A nanobody against an AbiEii/AbiGii family nucleotidyl transferase

A phenylalanine on one of the target's helices was the landmark of this site, with leucines nearby and charged side chains around them. The target was a nucleotidyl transferase of the AbiEii/AbiGii toxin family, possibly a single domain of it, and the binder was a nanobody. All the structures and binding effects here were model predictions, and experiments might show something different.

The target sequence: MAAKKENVNLTYDALWFKIFMDSLDIKFYGKEIFISSGLAGNQSVFMQMLGNIGGYARTTDFDKDIDIVIISDKMLDNFKSGIKDSFIQMLEDKINGSNTPYRKLKFTTENLLLETLKTRANGRIRTNTKDLKDEKNTIELNALITQAIERDELMLGMIKRYRDSVKDVQQAIF

The starting nanobody: EVQLVESGGGLVQAGGSLRLSCVASGITYPSIAMAWYRQPPGNERDWVATIILDYTAYADSVKGRFTVSRDNAKNTLYLQMNSLEPEDTATYYCWDHDNKIWGQGTLVTVSS

Co-folded model of the target and the binder:
Amino acid sequence: MAAKKENVNLTYDALWFKIFMDSLDIKFYGKEIFISSGLAGNQSVFMQMLGNIGGYARTTDFDKDIDIVIISDKMLDNFKSGIKDSFIQMLEDKINGSNTPYRKLKFTTENLLLETLKTRANGRIRTNTKDLKDEKNTIELNALITQAIERDELMLGMIKRYRDSVKDVQQAIF
Amino acid sequence: EVQLVESGGGLVQAGGSLRLSCVASGITYPSIAMAWYRQPPGNERDWVATIILDYTAYADSVKGRFTVSRDNAKNTLYLQMNSLEPEDTATYYCWDHDNKIWGQGTLVTVSS
Repeated sequence: MAAKKENVNLTYDALWFKIFMDSLDIKFYGKEIFISSGLAGNQSVFMQMLGNIGGYARTTDFDKDIDIVIISDKMLDNFKSGIKDSFIQMLEDKINGSNTPYRKLKFTTENLLLETLKTRANGRIRTNTKDLKDEKNTIELNALITQAIERDELMLGMIKRYRDSVKDVQQAIF
Repeated sequence: EVQLVESGGGLVQAGGSLRLSCVASGITYPSIAMAWYRQPPGNERDWVATIILDYTAYADSVKGRFTVSRDNAKNTLYLQMNSLEPEDTATYYCWDHDNKIWGQGTLVTVSS
């Protein structure tokens, strides 16, 4: 009987629960991010968005340096319907074949990531816009707050561009 | 400062329903992740349900009977509890994951 060692079985339910729980506290700054195949929108736009928040995204060479795995919504939907992509099998094999514990890797999906980023950007804009009205702020502090708002507005624009690109990708196929 | 206030607890007969509310104050934007926990008398606090944006997850013991939802315009988290059983008797706590704060709790007693 194996006790205490990691013997991960990536069923759909297990993977989805891991994705759900990891997304609570996931942070991208300075992280190595692996993106699965099957993104609904433009991959270059998605990767640029991750770079905007300080992540190092790649689509090849899955190794021990990876901190975060982004599972495309399509791949996850296929898994729910019973189609286990070879990428998911490879993840299971690499996790079980190393001392790197499953708990070290963080998972999220395309839509959960985008909506989380959008919600946080909107929240910060709201807070910072309120803070700009404080008459006690120095000119220097207001410039920093304005820069923070501009970064978040840029992020919202990148998210919108990615979402809009879903239609373009679908049209380019035919 | 962020505060959470639960309400809607009370005494209910087995098979009945209750809806709990958790109102958040002192926030400038809705939290991404919120949860319900419960503490049965003399026991540890147990996870019940979590909502992240519009995605939800439930403990096996309540799946199919309980529904977590929220109204961001009112800064309110809900727990709809149906088909209540005596084992659901507990103090129910709201948890705001973003701000790492607990509510004060609301007591639910399910009688047979």

Residues were numbered sequentially along each chain, without an antibody numbering scheme. That phenylalanine was F20, and the binder's CDR2 gathered around it with T50, I52, Y55 and A57. Binder I32, in CDR1, lay against target T116, T119 and R120, while H97 and K100 of CDR3 met target D25. A script chose the changes, and each trial was made from and compared with the incumbent, the best design up to that point.

Trial 1. When Y29D, Y55H and A57G were introduced into the binder, predicted binding weakened sharply. No reliable pose emerged, so only the old contacts could guide us. Binder Y29 had rested on target G123, Y55 had touched F20 and L112 and hydrogen-bonded to N111, and A57 had also touched F20. Every replacement was smaller, so lost packing was a plausible cause, though no single change could be blamed.

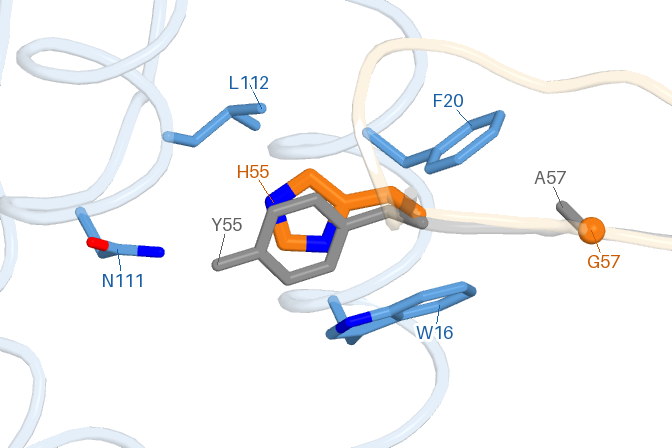
Y55H and A57G on the earlier pose near target W16, F20, N111 and L112, with old side chains gray, new ones orange and target residues blue. Only one of the repeated predictions is pictured each time, with dashes for its possible hydrogen bonds; the text counts only contacts that most of the models share.

Trial 2. For T50S, L53N and Y55R, all in CDR2, the computed effect on binding was strongly unfavorable. Again the model could not place the binder with confidence. T50 and Y55 had lain against target F20, and L53 against E115 and T119. Together the changes removed a methyl group, turned a leucine polar and brought a charge to a hydrophobic patch, which probably suited that surface poorly.

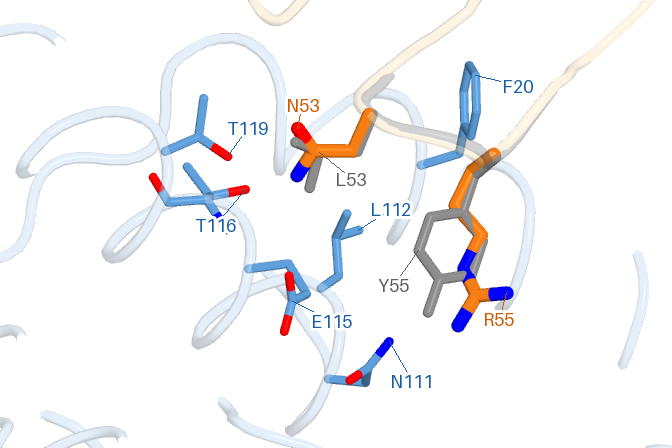
Y55R and L53N on the earlier pose, beside target F20, N111, L112, E115 and T119.

Trial 3. Edited by I52L, Y55I and D98E, the binder was predicted to bind more strongly. L52 kept target F20 and L24 and also reached S23. I55 gave up the tyrosine's contact with L112 and its hydrogen bond to N111, and settled against W16 and F20. In CDR3, D98 had lacked a steady partner, whereas the longer E98 formed a salt bridge with target R120. Elsewhere, binder A33 met L24, and H97 let go of D25. Better nonpolar fit and the new charge pair could both have helped, but this trial did not separate them. All three changes went into the new incumbent.

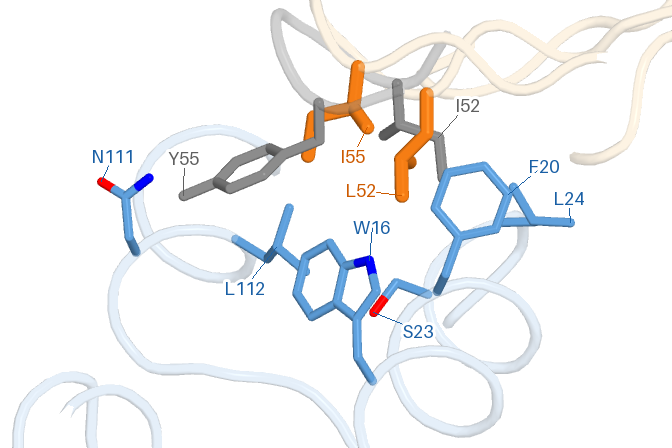
Y55I and I52L among target W16, F20, S23, L24, N111 and L112.

Trial 4. With P30L, T50I and K100H introduced, binding was expected to weaken greatly, and no dependable pose was found. Binder P30 had only grazed target T119, G123 and R126, T50 had touched F20, and K100 had paired with D25. Histidine is shorter than lysine and mostly uncharged, so it would hardly have kept that salt bridge. Freeing the proline's backbone or crowding F20 might also have mattered.

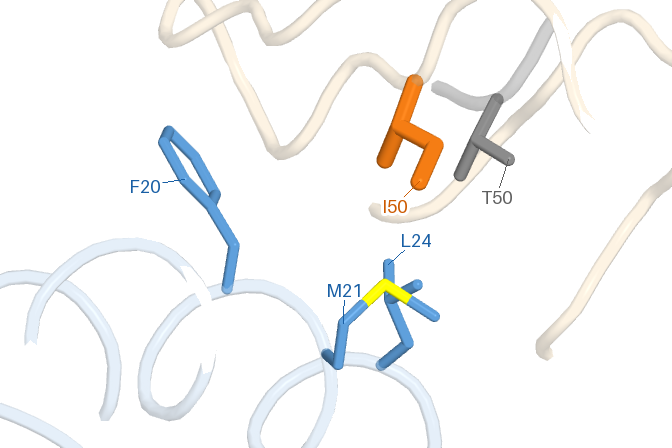
T50I beside target F20, M21 and L24.

Trial 5. The change was L52V alone, and its predicted effect was strongly unfavorable. The complex no longer had a convincing pose. Leucine had spanned target F20, S23 and L24, while valine is a carbon shorter and branches right beside the backbone. I inferred that being hydrophobic was not enough here, and that the side chain also needed reach.

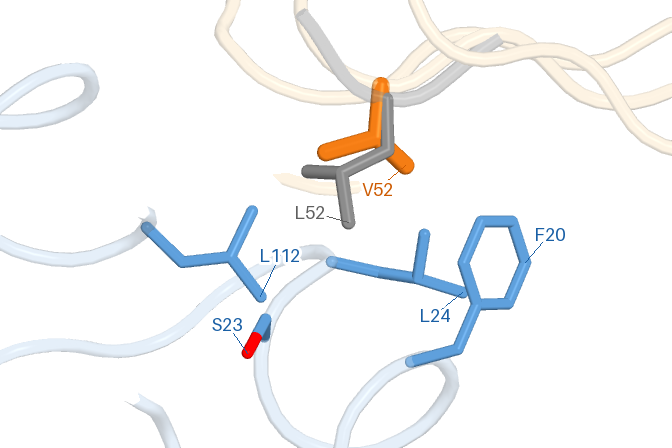
L52V on the earlier pose, facing target F20, S23, L24 and L112.

Trial 6. Edited by L52I, the binder was expected to bind less strongly. Isoleucine, the original residue, held target F20 and L24 but lost S23. Framework W47 regained a contact with target F17, and H97 its hydrogen bond to D25, without making up the difference. This reversal isolated leucine as a real contributor to the incumbent's predicted advantage. Since the two residues are isomers, shape was the likely reason, with leucine branching farther out. L52 stayed.

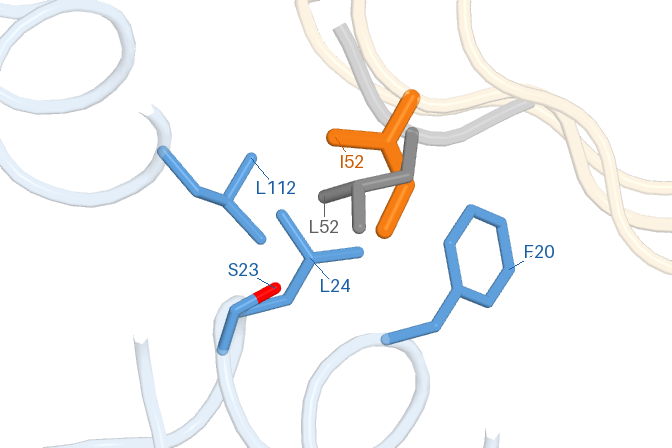
L52I against target F20, S23, L24 and L112.

Trial 7. Once P30E, T50D and L52A were introduced, modelled binding fell steeply, leaving no trustworthy pose. Alanine removed most of the side chain that had covered target F20, S23 and L24. Aspartate put a charge where binder T50 had met F20, and glutamate replaced the lightly touching proline of CDR1. The valine result made the shortening at 52 a likely culprit, though the others could have added to it.

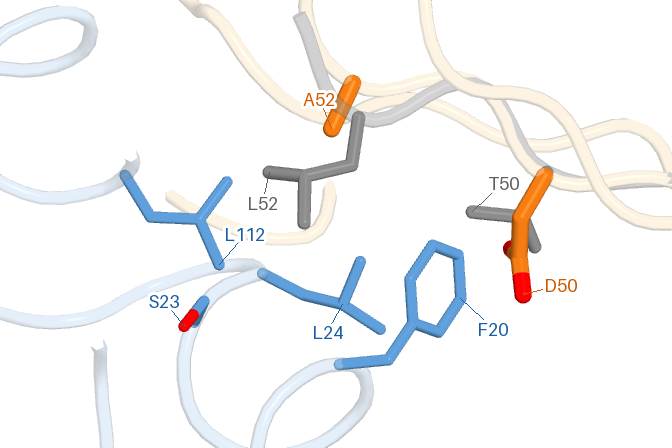
L52A and T50D on the earlier pose, near target F20, S23 and L24.

Trial 8. For A33S, in CDR1, the computed effect was favorable. Alanine had simply touched target L24. Serine kept that contact and added a hydrogen bond to the backbone of the same residue. A hydroxyl at an interface tends to pay its way when it finds a partner, and this one apparently did so with little added bulk. S33 was carried forward in the new incumbent.

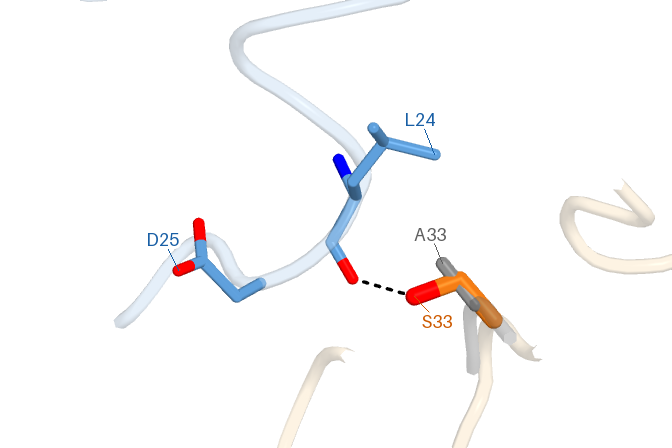
A33S next to target L24 and D25.

Trial 9. Edited by I32A, the binder was predicted to bind far less strongly. Isoleucine had bridged target L24 on one helix and T116, T119 and R120 on another, and alanine retained only T119. Binder L53 also slipped off T119, while T50 picked up L24. The isoleucine seemed to fill a space between the helices that a methyl group could not.

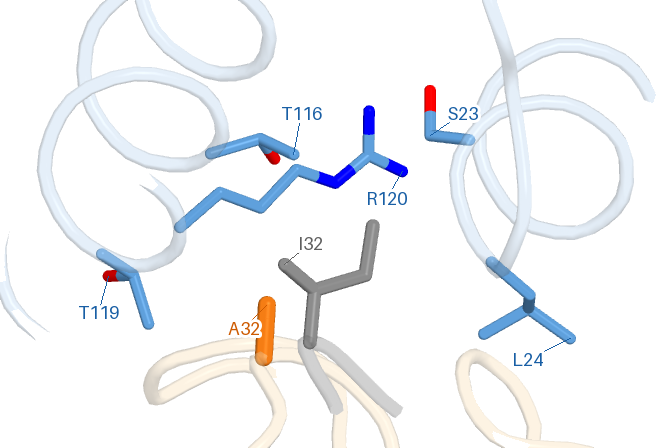
I32A among target S23, L24, T116, T119 and R120.

Trial 10. When Y29K, L52T and I55D were introduced, predicted binding dropped heavily, and the binder's placement became uncertain. Y29 had lain on target G123 and R124, so lysine brought a positive charge toward an arginine. L52 and I55 had both covered F20, with I55 also on W16, and their replacements were polar or charged. Any of these mismatches could have contributed.

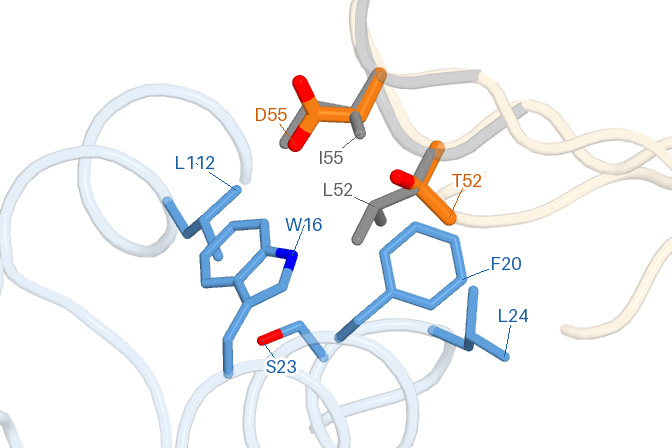
L52T and I55D on the earlier pose, beside target W16, F20, S23 and L24.

Trial 11. The changes were T28A, Y29R and L52G, and the expected effect was strongly unfavorable. No credible pose remained. Binder T28 had touched target T127 and made a backbone hydrogen bond with it, which alanine could in principle have kept. Arginine at 29 risked repulsion from target R124. Glycine removed the side chain at 52 altogether, and given the earlier shortenings, that alone might have sufficed.

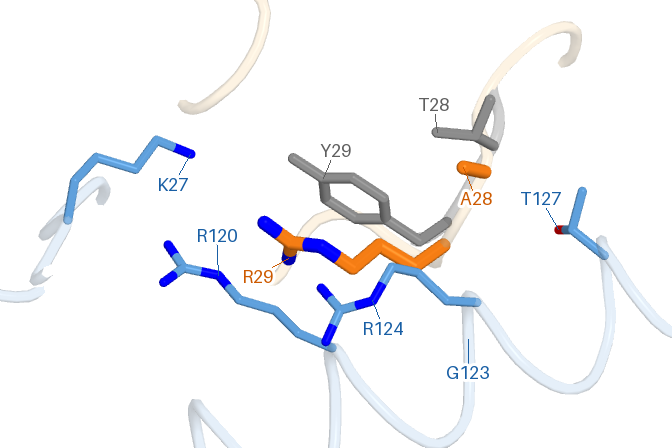
Y29R and T28A on the earlier pose, near target K27, R120, G123, R124 and T127.

Trial 12. Edited by Y29E, the binder was predicted to bind about as strongly as before. The tyrosine's packing on target G123 and R124 gave way to salt bridges with K27 and R124, and binder E98 gained a contact with D25. Exposed charge pairs must compete with water, so they may only have repaid the lost ring contact. The incumbent kept Y29.

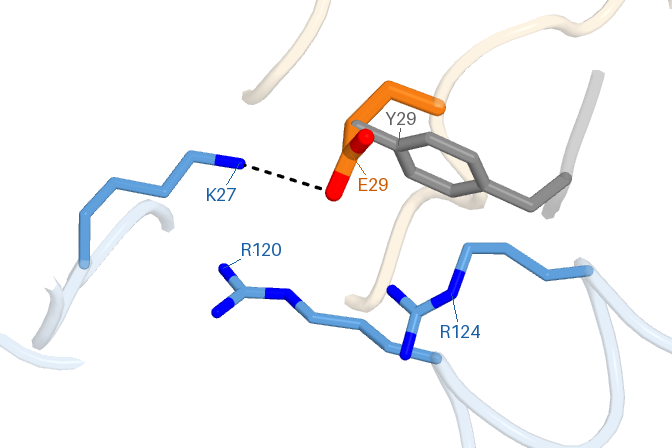
Y29E with target K27, R120 and R124, the old binder laid onto the new pose.

Trial 13. With I32T introduced, binding was expected to weaken. Threonine held target T116 and T119 but lost L24 and R120. It shares isoleucine's branching near the backbone, yet is shorter and more polar. Its loss was milder than alanine's, which suggested that this position rewarded filling the space between the helices. I32 stayed.

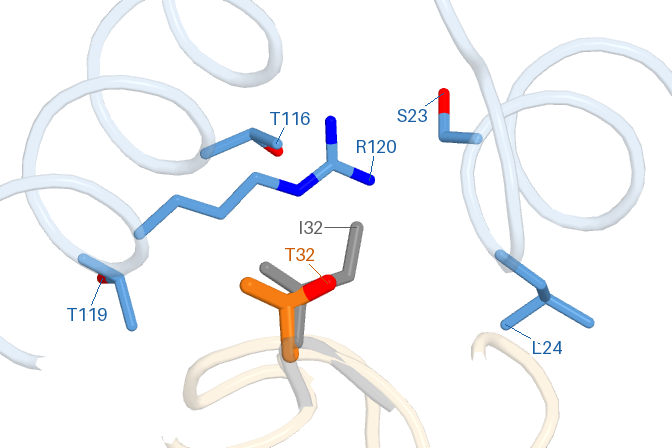
I32T among target S23, L24, T116, T119 and R120.

Trial 14. For I27G, I32V and L53R, the modelled effect was strongly unfavorable, with no well-defined pose. Binder I27 had only brushed target T127, though glycine might have loosened CDR1. Valine shortened the important side chain at 32. Arginine replaced a leucine lying on target L112, E115 and T119, and any attraction to E115 evidently failed to rescue the combination.

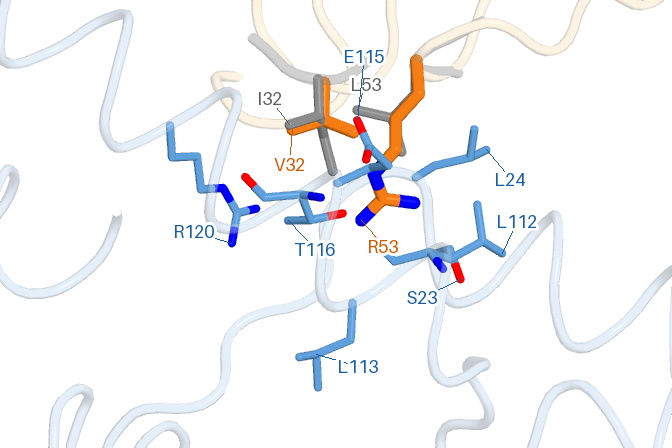
I32V and L53R on the earlier pose, near target L24, L112, E115, T116 and R120.

Trial 15. Edited by P30T, S33D and T50L, the binder was expected to bind much less strongly. Its position on the target could not be settled. P30 had touched target G123, S33 had hydrogen-bonded to the L24 backbone, and T50 had touched F20. Aspartate normally cannot donate a hydrogen bond as serine can, and it brought negative charge near target D25. That was one possible cause among the changes.

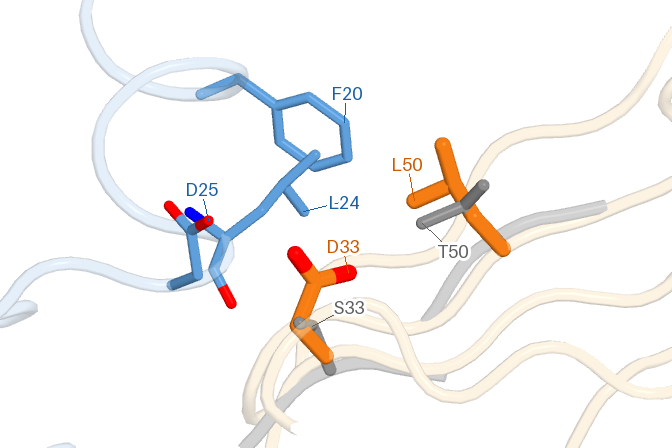
S33D and T50L on the earlier pose, beside target F20, L24 and D25.

Trial 16. When P30K was introduced, predicted binding weakened greatly. Proline had rested on target G123, and lysine touched T119 instead. The neighbors shifted too: binder Y29 lost R124, I32 lost L24 and L53 lost T119, while T50 gained L24. Such widespread losses suggested that proline's rigid ring had been holding CDR1 in shape, although lysine's bulk or charge could also have interfered.

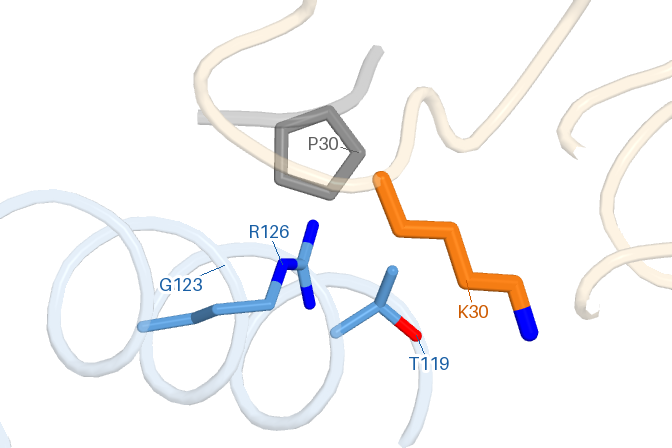
P30K near target T119, G123 and R126.

The best design overall was the incumbent from trial 8, carrying A33S, I52L, Y55I and D98E. Its predicted binding was far better than the starting design's, with moderate confidence in the modelled interface.

The final nanobody: EVQLVESGGGLVQAGGSLRLSCVASGITYPSISMAWYRQPPGNERDWVATILLDITAYADSVKGRFTVSRDNAKNTLYLQMNSLEPEDTATYYCWDHENKIWGQGTLVTVSS

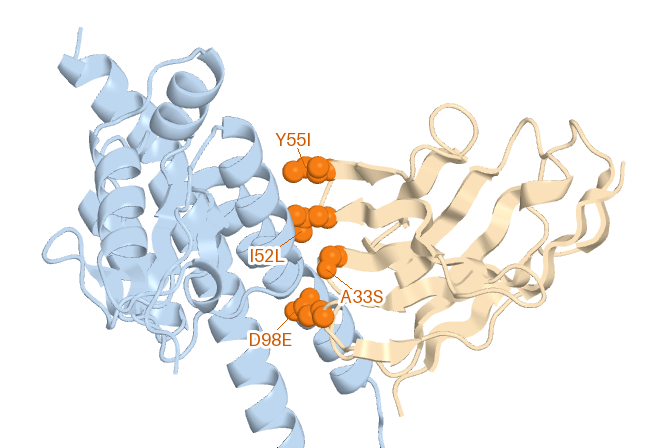
The whole final complex, with the target pale blue, the binder pale orange and the side chains that differ from the start as orange spheres.

What, then, did this target want? The predictions favored well-shaped nonpolar side chains over target F20 and L24 and between the helices, above all leucine at binder 52 and isoleucine at 32. They also favored proline at 30 and a small hydrogen-bond donor, serine, at 33. The best design surrounded these with T50, I55 and A57 on F20, L53 on the other helix, and E98 and K100 pairing with target K27 and R120 and with D25 respectively, although none of those positions was tested alone. Position 29 accepted either tyrosine or glutamate. The predictions argued against shortening 32 or 52, moving the branch at 52 toward the backbone, or putting lysine at 30, and, less certainly because those changes came in groups, against placing charges on the aromatic patch around F20.